# Side-chain substitutions in a minibinder against Kribbella EspC

The target is EspC from Kribbella, an excreted virulence factor associated with type VII (ESX) secretion. The sequence used here may represent a single domain of the protein.

Target sequence: MTEASQPTGDLDVEAVIQELTEIGKAGKYLDGGPGEARARELGGQLDTHGGVQGMRAALAQVASRLPDPGAARELEYAWDGIGSWLG

The binder is an 88-residue minibinder with this starting sequence: SGLFVEEEKKNLEILKEAAKKLEPKDAQIIADVIDKWISMLKKGLDSKEDIYEFWDALTSEQKKAIIKAIKVLEAQGKKEVIKQILAD

Folding the sequences together gives this model.
């Protein structure tokens, strides 16, 4: 369960990357609804686990798996305001 | 890609104009980035890969400034312009 795994600090980063990739394949990063909300929640989990460097590493993995790696720009936009993302 | 180079240049000019509503430092950062982006397009470096590599090479400060300008466009209701800039 998402709530149960966050307090342990033992985040399944690969599962997060895969879920982000599926949201991006569906074109939902900026849907103004559940896709965007989930992308932001997963960004928050990455930030809690590994800070901005963890978020950057995950973004690179997501971008490499997307059919259109340019869609990763939408994810960067969705993550605005999370932790130290973009300063 | 499906995006014409002339249309992309128009969208980038719209973004640069929107940036004029921001603090001068951010507006200058955005103007410099957009000028380089348009220059790249004029040289024929206009594939999705070229644009992605350009974006990926930007610093966090540059990306943050651009995102602020995109939020100005969002407030103006220019969703299609935003979609084209972000998703190409």
């Amino acid at each position: 369960m998402t709530e149960a795994s966050q307090p342990t600090g033992d985040l399944d980063v690969e599962a997060v990357i895969q879920e982000l990739t599926e949201i991006g394949k569906a074109g939902k990063y900026l849907d103004g609804g559940p896709g965007e909300a989930r992308a932001r929640e997963l960004g928050g989990q990455l930030d809690t686990h590994g800070g901005v460097q963890g978020m950057r590493a995950a973004l690179a993995q997501v971008a490499s798996r997307l059919p259109d790696p340019g869609a990763a720009r939408e994810l960067e936009y969705a993550w605005d305001g999370i932790g130290s993302w973009l300063g | 890609s499906g995006l014409f180079v002339e249309e992309e240049k128009k969208n980038l000019e719209i973004l640069k104009e929107a940036a004029k509503k921001l603090e001068p430092k951010d507006a200058q950062i955005i103007a410099d980035v957009i000028d380089k982006w348009i220059s790249m397009l004029k040289k024929g470096l206009d594939s999705k890969e070229d644009i992605y590599e350009f974006w990926d090479a930007l610093t966090s400060e540059q990306k943050k400034a651009i995102i602020k300008a995109i939020k100005v466009l969002e407030a103006q209701g220019k969703k299609e312009v935003i979609k084209q800039i972000l998703a190409d």

On the target, the site includes the helical residues Glu36, Pro69, Gly70, Arg73, Glu74, Glu76 and Tyr77, together with the loop residues Leu30, Gly32, Asp68, Asp80, Leu86 and Gly87. The binder faces it with helices 3, 4 and 5.

Every structure and outcome here is a computed prediction, and no binding has been measured. Each trial makes one substitution in the incumbent, the best design so far, and is judged against it.

## Trial 1: p.Lys64Asp

How does the p.Lys64Asp variant compare with the incumbent in predicted affinity?

Result: It falls far short. In helix 4, binder Lys64 forms a salt bridge with target Asp80 and rests against target Leu86. With aspartate there, the model cannot place the binder reliably, plausibly because an attractive pair becomes two repelling acids.

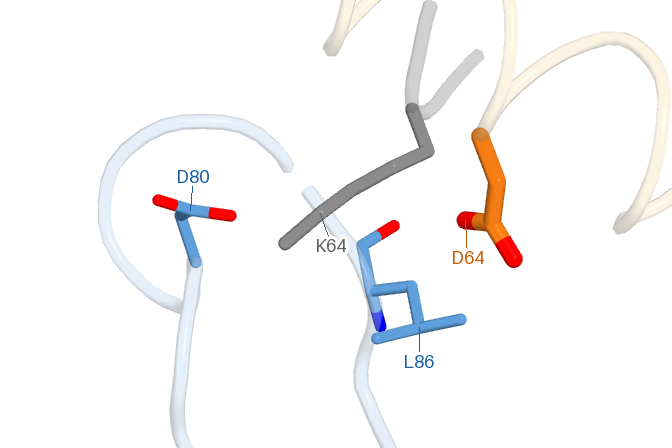
The p.Lys64Asp substitution beside target Asp80 and Leu86, with the old side chain gray, the new one orange and target residues blue. Each close-up shows one of several predicted models, with close polar atoms joined by dashes; the text counts only contacts that most of the models share.

## Trial 2: p.Lys63Ala

Is p.Lys63Ala positive, negative or null for modelled affinity?

Result: Strongly negative, most likely. Binder Lys63, also in helix 4, pairs its charge with target Glu76 and lies against both that residue and target Leu86. Alanine has neither the charge nor the reach, which may explain why no dependable complex emerges.

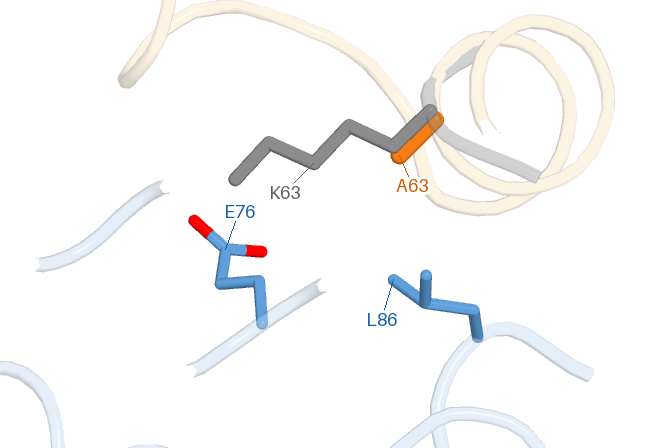
The p.Lys63Ala variant overlaid on the earlier design's pose, with target Glu76 and Leu86.

## Trial 3: p.Ile85Trp

Does the p.Ile85Trp variant retain less predicted affinity than the incumbent?

Result: No, it retains about the same. Binder Ile85, in helix 5, only grazes target Arg73. The tryptophan variant makes a backbone hydrogen bond to that arginine, while binder Tyr52 loses contact with target Ala63. The larger side chain seems tolerated without adding much, and isoleucine stays.

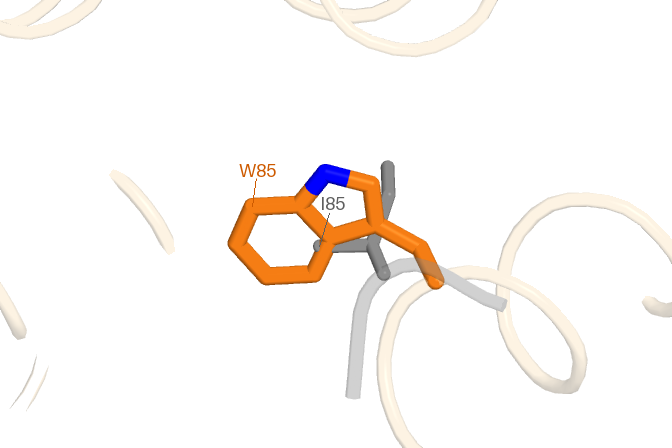
The p.Ile85Trp substitution, with no target residue near enough to draw.

## Trial 4: p.Ile85Glu

Does computed binding rise after p.Ile85Glu?

Result: No, it falls sharply, and the binder's placement becomes uncertain. The faint contact between binder Ile85 and target Arg73 does not explain such a drop. Since tryptophan is tolerated, this position may need a hydrophobic residue, or an extra negative charge may suit the acidic site poorly.

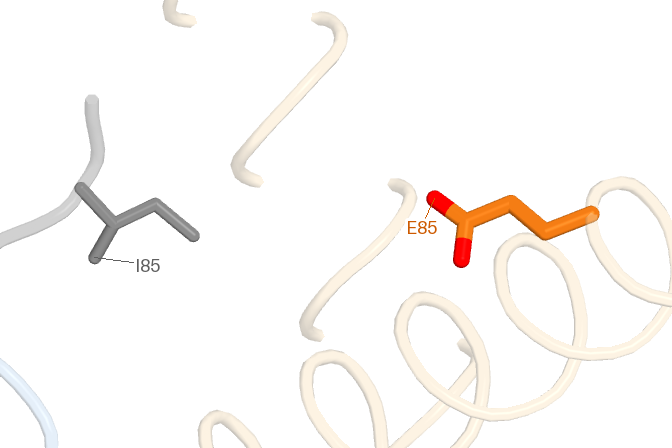
The p.Ile85Glu variant overlaid on the earlier design's pose, with no target residue near enough to draw.

## Trial 5: p.Ile70Phe

Which word fits the p.Ile70Phe variant's predicted binding: stronger or weaker?

Result: Stronger. Both the old and new side chains reach from helix 4 to target Tyr77, but an aromatic ring may fit against the tyrosine better. Elsewhere, binder Tyr52 trades contact with target Ala63 for Arg73, binder Glu74 settles against Tyr77, and binder Lys79 gains a salt bridge to target Glu36. This variant becomes the incumbent.

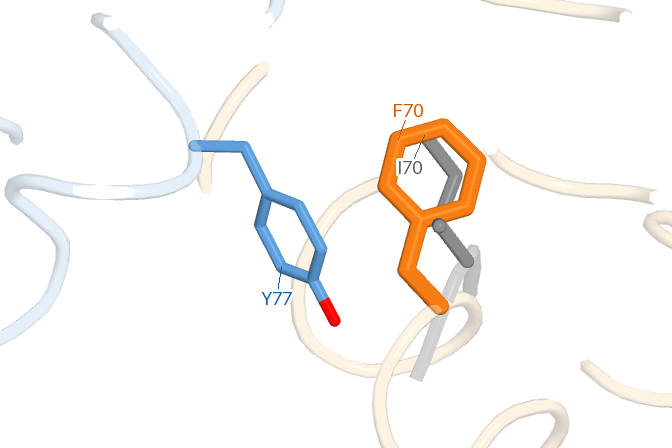
The p.Ile70Phe substitution beside target Tyr77.

## Trial 6: p.Lys71Glu

Is p.Lys71Glu expected to enhance binding to the target?

Result: No, it greatly reduces predicted binding. In the incumbent, Lys71 of helix 4 leans on target Tyr77, whereas the variant has no convincing bound arrangement. Target Asp80 pairs with this lysine in the starting design, so repulsion from that nearby acid is a reasonable explanation.

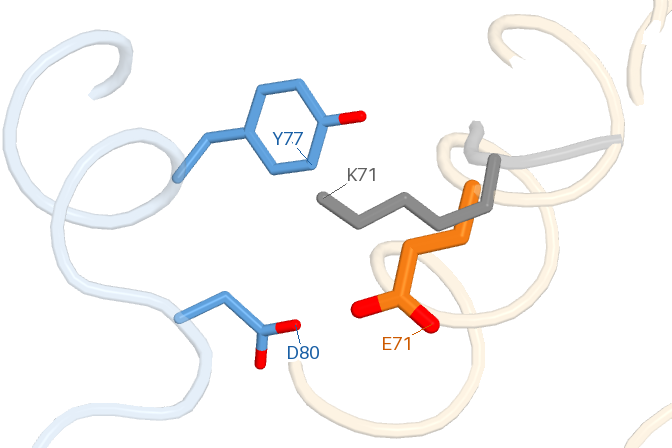
The p.Lys71Glu substitution with target Tyr77 and Asp80.

## Trial 7: p.Asp88Gln

Where does the p.Asp88Gln variant stand against the incumbent in computed affinity?

Result: It outperforms the incumbent and replaces it. At the binder's C-terminus, either residue only brushes target Arg73. Binder Trp55 gains packing against target Glu76, but binder Tyr52 withdraws from target Gly70 and Arg73, and binder Lys71 from Tyr77. These shifts do not clearly explain the gain. Removing a negative charge near an acidic surface may help.

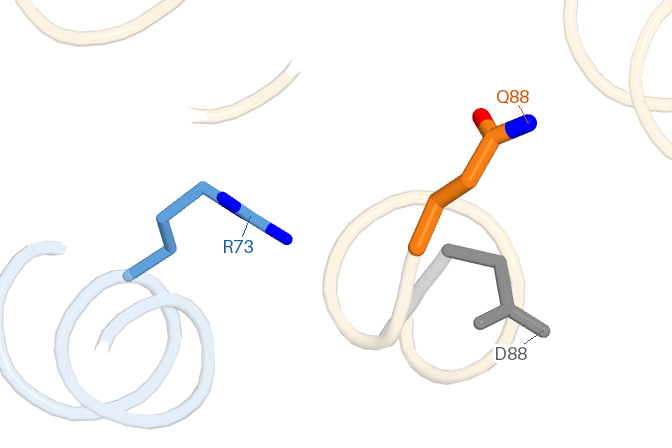
The p.Asp88Gln substitution with target Arg73.

## Trial 8: p.Lys79Val

Would you rate p.Lys79Val as positive, negative or null for predicted affinity?

Result: Most likely negative, by a wide margin. From helix 5, binder Lys79 lies against target Leu30, hydrogen-bonds to its backbone and forms a salt bridge with target Glu36. Valine keeps no consistent contact with the target, presumably because it is short and lacks the charged amino group.

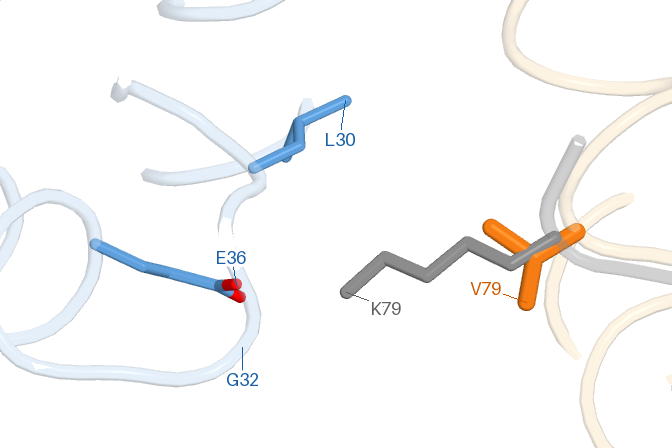
The p.Lys79Val substitution with target Leu30, Gly32 and Glu36.

## Trial 9: p.Leu86Gln

Does the p.Leu86Gln variant keep less modelled affinity than the incumbent?

Result: Yes, much less. The binder's own Leu86, in helix 5, nestles among target Arg73, Glu74 and Tyr77 and makes a backbone hydrogen bond to Arg73. With glutamine, the model finds no reliable docking. Burying a polar amide in place of leucine's hydrocarbon is probably costly.

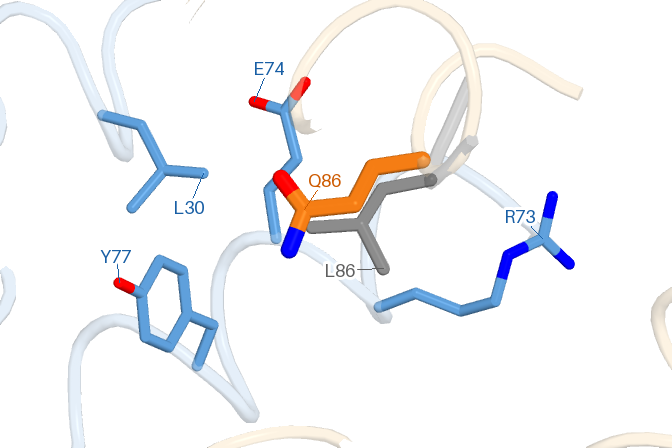
The p.Leu86Gln variant overlaid on the earlier design's pose, with target Leu30, Arg73, Glu74 and Tyr77.

## Trial 10: p.Ile82Phe

After p.Ile82Phe, does predicted binding rise?

Result: No, it falls steeply. Binder residue 82, in helix 5, touches target Tyr77 as either isoleucine or phenylalanine, but in the variant binder Leu86 loses its contact with that tyrosine. The larger ring may crowd this neighbor, which sits one helical turn away.

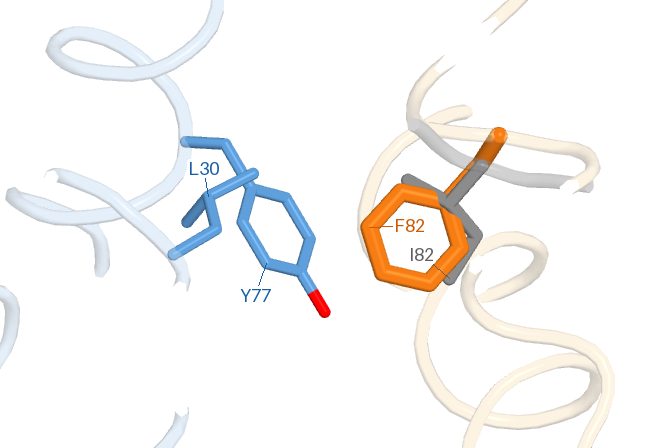
The p.Ile82Phe substitution with target Leu30 and Tyr77.

## Trial 11: p.Glu74Lys

Is the p.Glu74Lys variant's computed binding stronger or weaker?

Result: Much weaker. Binder Glu74, in helix 4, hydrogen-bonds to target Tyr77 and lies against it. Lysine scarcely meets the tyrosine, and the salt bridge from binder Lys64 to target Asp80 also disappears. Unlike glutamate, a charged lysine side chain cannot accept a hydrogen bond, which may contribute to the loss.

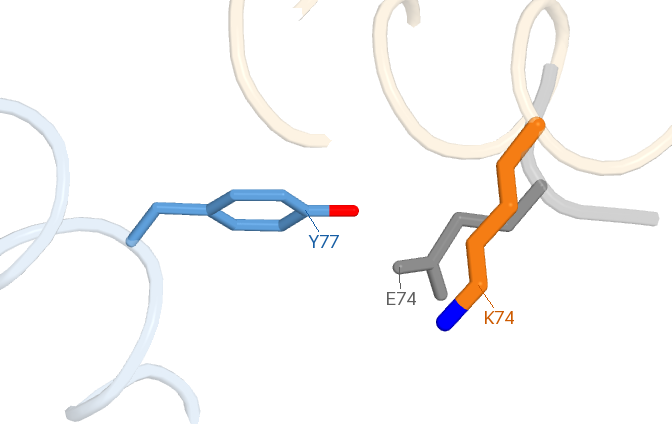
The p.Glu74Lys substitution beside target Tyr77.

## Trial 12: p.Lys64Arg

Does p.Lys64Arg enhance binding in the model?

Result: No, modelled binding is greatly reduced. Arginine keeps the positive charge of binder Lys64, yet loses the salt bridge to target Asp80 and only skims target Leu86. With both aspartate and arginine disfavored, the position appears to depend on lysine's shape as well as its charge.

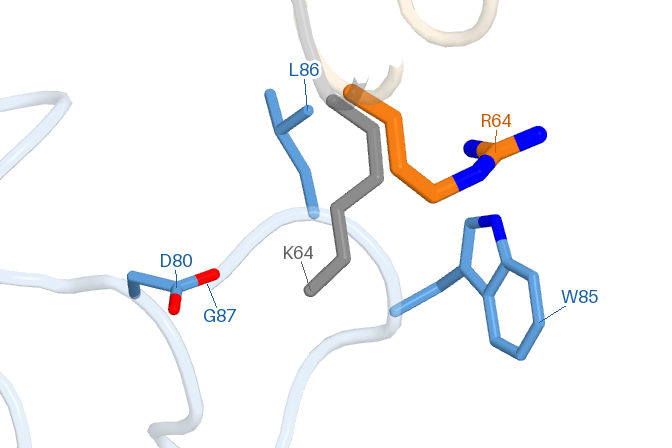
The p.Lys64Arg substitution with target Asp80, Trp85, Leu86 and Gly87.

## Trial 13: p.Ile67Glu

How does the expected affinity of the p.Ile67Glu variant compare with the incumbent's?

Result: It falls well below. Binder Ile67, in helix 4, sits against target Tyr77 and Asp80, and the glutamate variant yields no trustworthy complex. A carboxylate here would probably sacrifice hydrophobic contact with the tyrosine while repelling the aspartate.

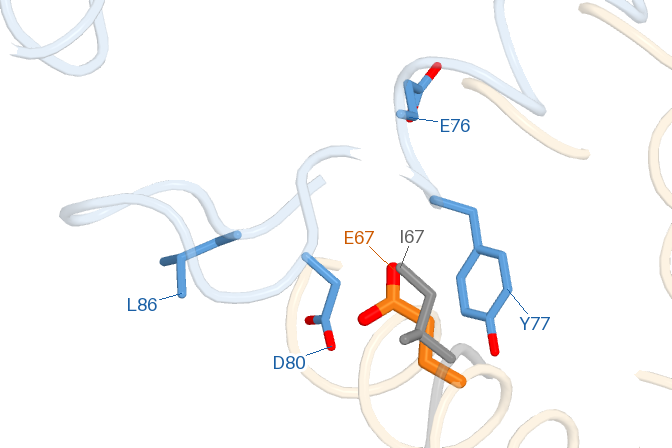
The p.Ile67Glu substitution with target Glu76, Tyr77, Asp80 and Leu86.

## Trial 14: p.Glu74Gln

For computed affinity, is p.Glu74Gln positive, negative or null?

Result: Very negative, most likely. Glutamine preserves the hydrogen bond from binder position 74 to target Tyr77 but loses the packing, while binder Gln88 gains a backbone hydrogen bond to target Arg73. These modest changes hardly account for the size of the drop. Taken with the lysine variant, they suggest that glutamate's negative charge matters here.

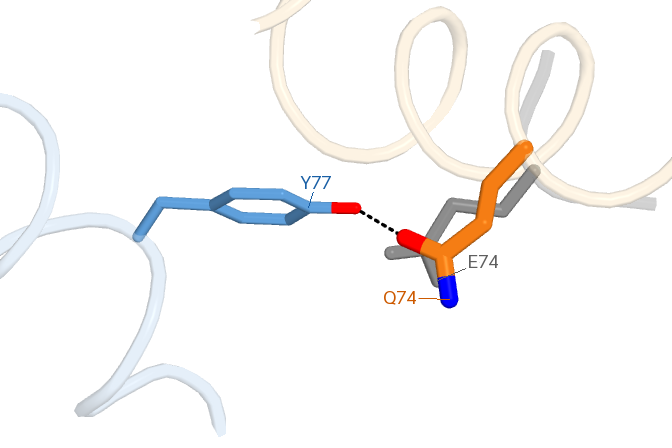
The p.Glu74Gln substitution beside target Tyr77.

## Trial 15: p.Lys83Arg

Is the p.Lys83Arg variant predicted to retain less affinity than the incumbent?

Result: Yes, it is predicted to retain less. Binder Lys83, in helix 5, makes only glancing contact with target Leu30 and Glu74. Arginine adds a hydrogen bond to the backbone of Leu30, so the contacts leave the decline unexplained. An extra hydrogen bond need not improve a design.

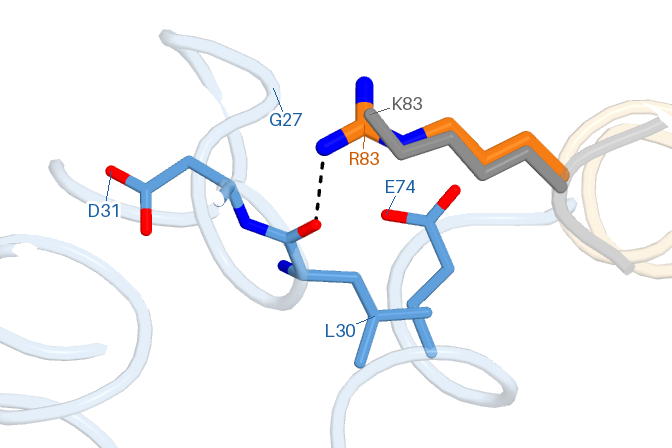
The p.Lys83Arg substitution with target Gly27, Leu30, Asp31 and Glu74.

## Trial 16: p.Ile67Phe

Does modelled binding rise with p.Ile67Phe?

Result: Yes, it rises greatly. Phenylalanine keeps isoleucine's contacts with target Tyr77 and Asp80 and extends to target Glu76 and Leu86. Meanwhile, binder Lys71 exchanges a salt bridge with Asp80 for contact with Tyr77. The broad nonpolar ring probably fills space that isoleucine leaves open, without the charge penalty of glutamate. This variant becomes the incumbent.

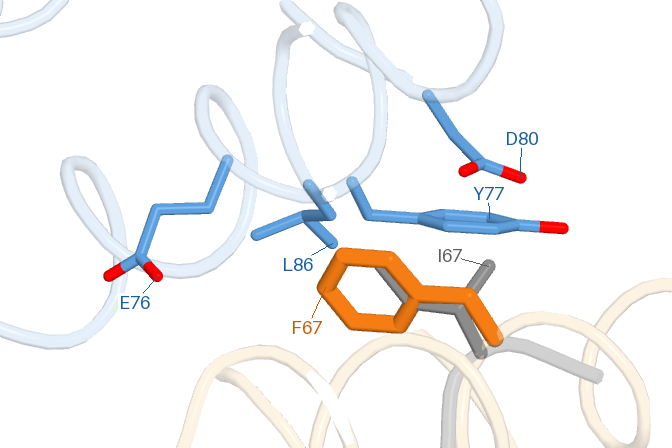
The p.Ile67Phe substitution with target Glu76, Tyr77, Asp80 and Leu86.

## Trial 17: p.Ser60Asp

Stronger or weaker: which describes the p.Ser60Asp variant's predicted binding?

Result: Neither, as it is about equal. Binder Ser60, in helix 4, touches target Leu86. Aspartate keeps that contact and adds a salt bridge to target Arg56, whose benefit may be offset by the cost of drawing both charges away from water. Serine stays.

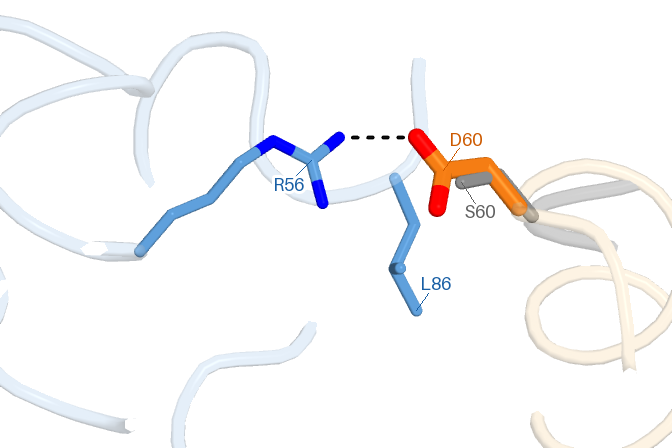
The p.Ser60Asp substitution with target Arg56 and Leu86.

## The resulting design

The best design overall is the incumbent from trial 16, carrying p.Ile70Phe, p.Asp88Gln and p.Ile67Phe. Its predicted binding is far better than the starting design's, and its interface is modelled with confidence.

Final sequence: SGLFVEEEKKNLEILKEAAKKLEPKDAQIIADVIDKWISMLKKGLDSKEDIYEFWDALTSEQKKAIFKAFKVLEAQGKKEVIKQILAQ

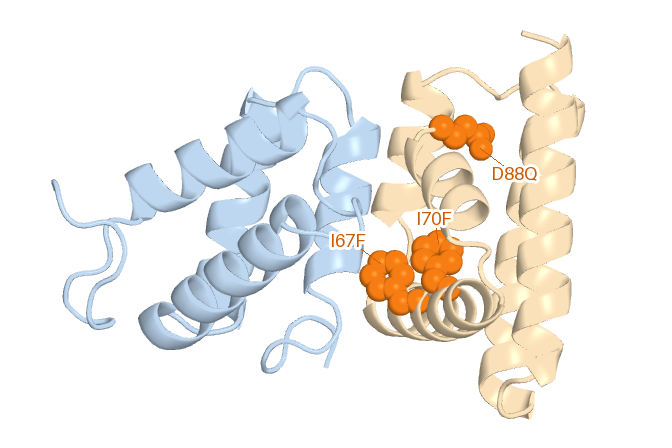
The whole final complex, with the target pale blue, the binder pale orange and the side chains that differ from the start as orange spheres.

## What this target wants from a binder

The predictions favor a binder that surrounds target Tyr77 with well-fitted hydrophobic side chains: phenylalanine at binder positions 67 and 70, isoleucine at 82 and leucine at 86. Binder Glu74 adds a hydrogen bond to the same tyrosine, and neither glutamine nor lysine replaces it well.

Around this center, they favor lysines at binder positions 63, 64, 71 and 79. In the final model, Lys63 and Lys79 pair with target Glu76 and Glu36, respectively. Lys64 meets target Leu86 and the backbone of Gly87, and Lys71 rests on Tyr77. Helix 3 adds contacts that no trial tests directly: binder Lys48 with target Asp68, Tyr52 with target Pro69, and Trp55 with target Arg73 and Glu76. At binder position 88, glutamine is preferred to aspartate.

The predictions argue against acids at binder positions 64, 67, 71 and 85, shortened side chains at 63 and 79, glutamine at 86 and phenylalanine at 82. Aspartate at 60 and tryptophan at 85 are tolerated but bring no clear gain. Even arginine is disfavored in place of lysine at 64 and 83, so the preferred side chains appear to match this surface in shape as well as charge.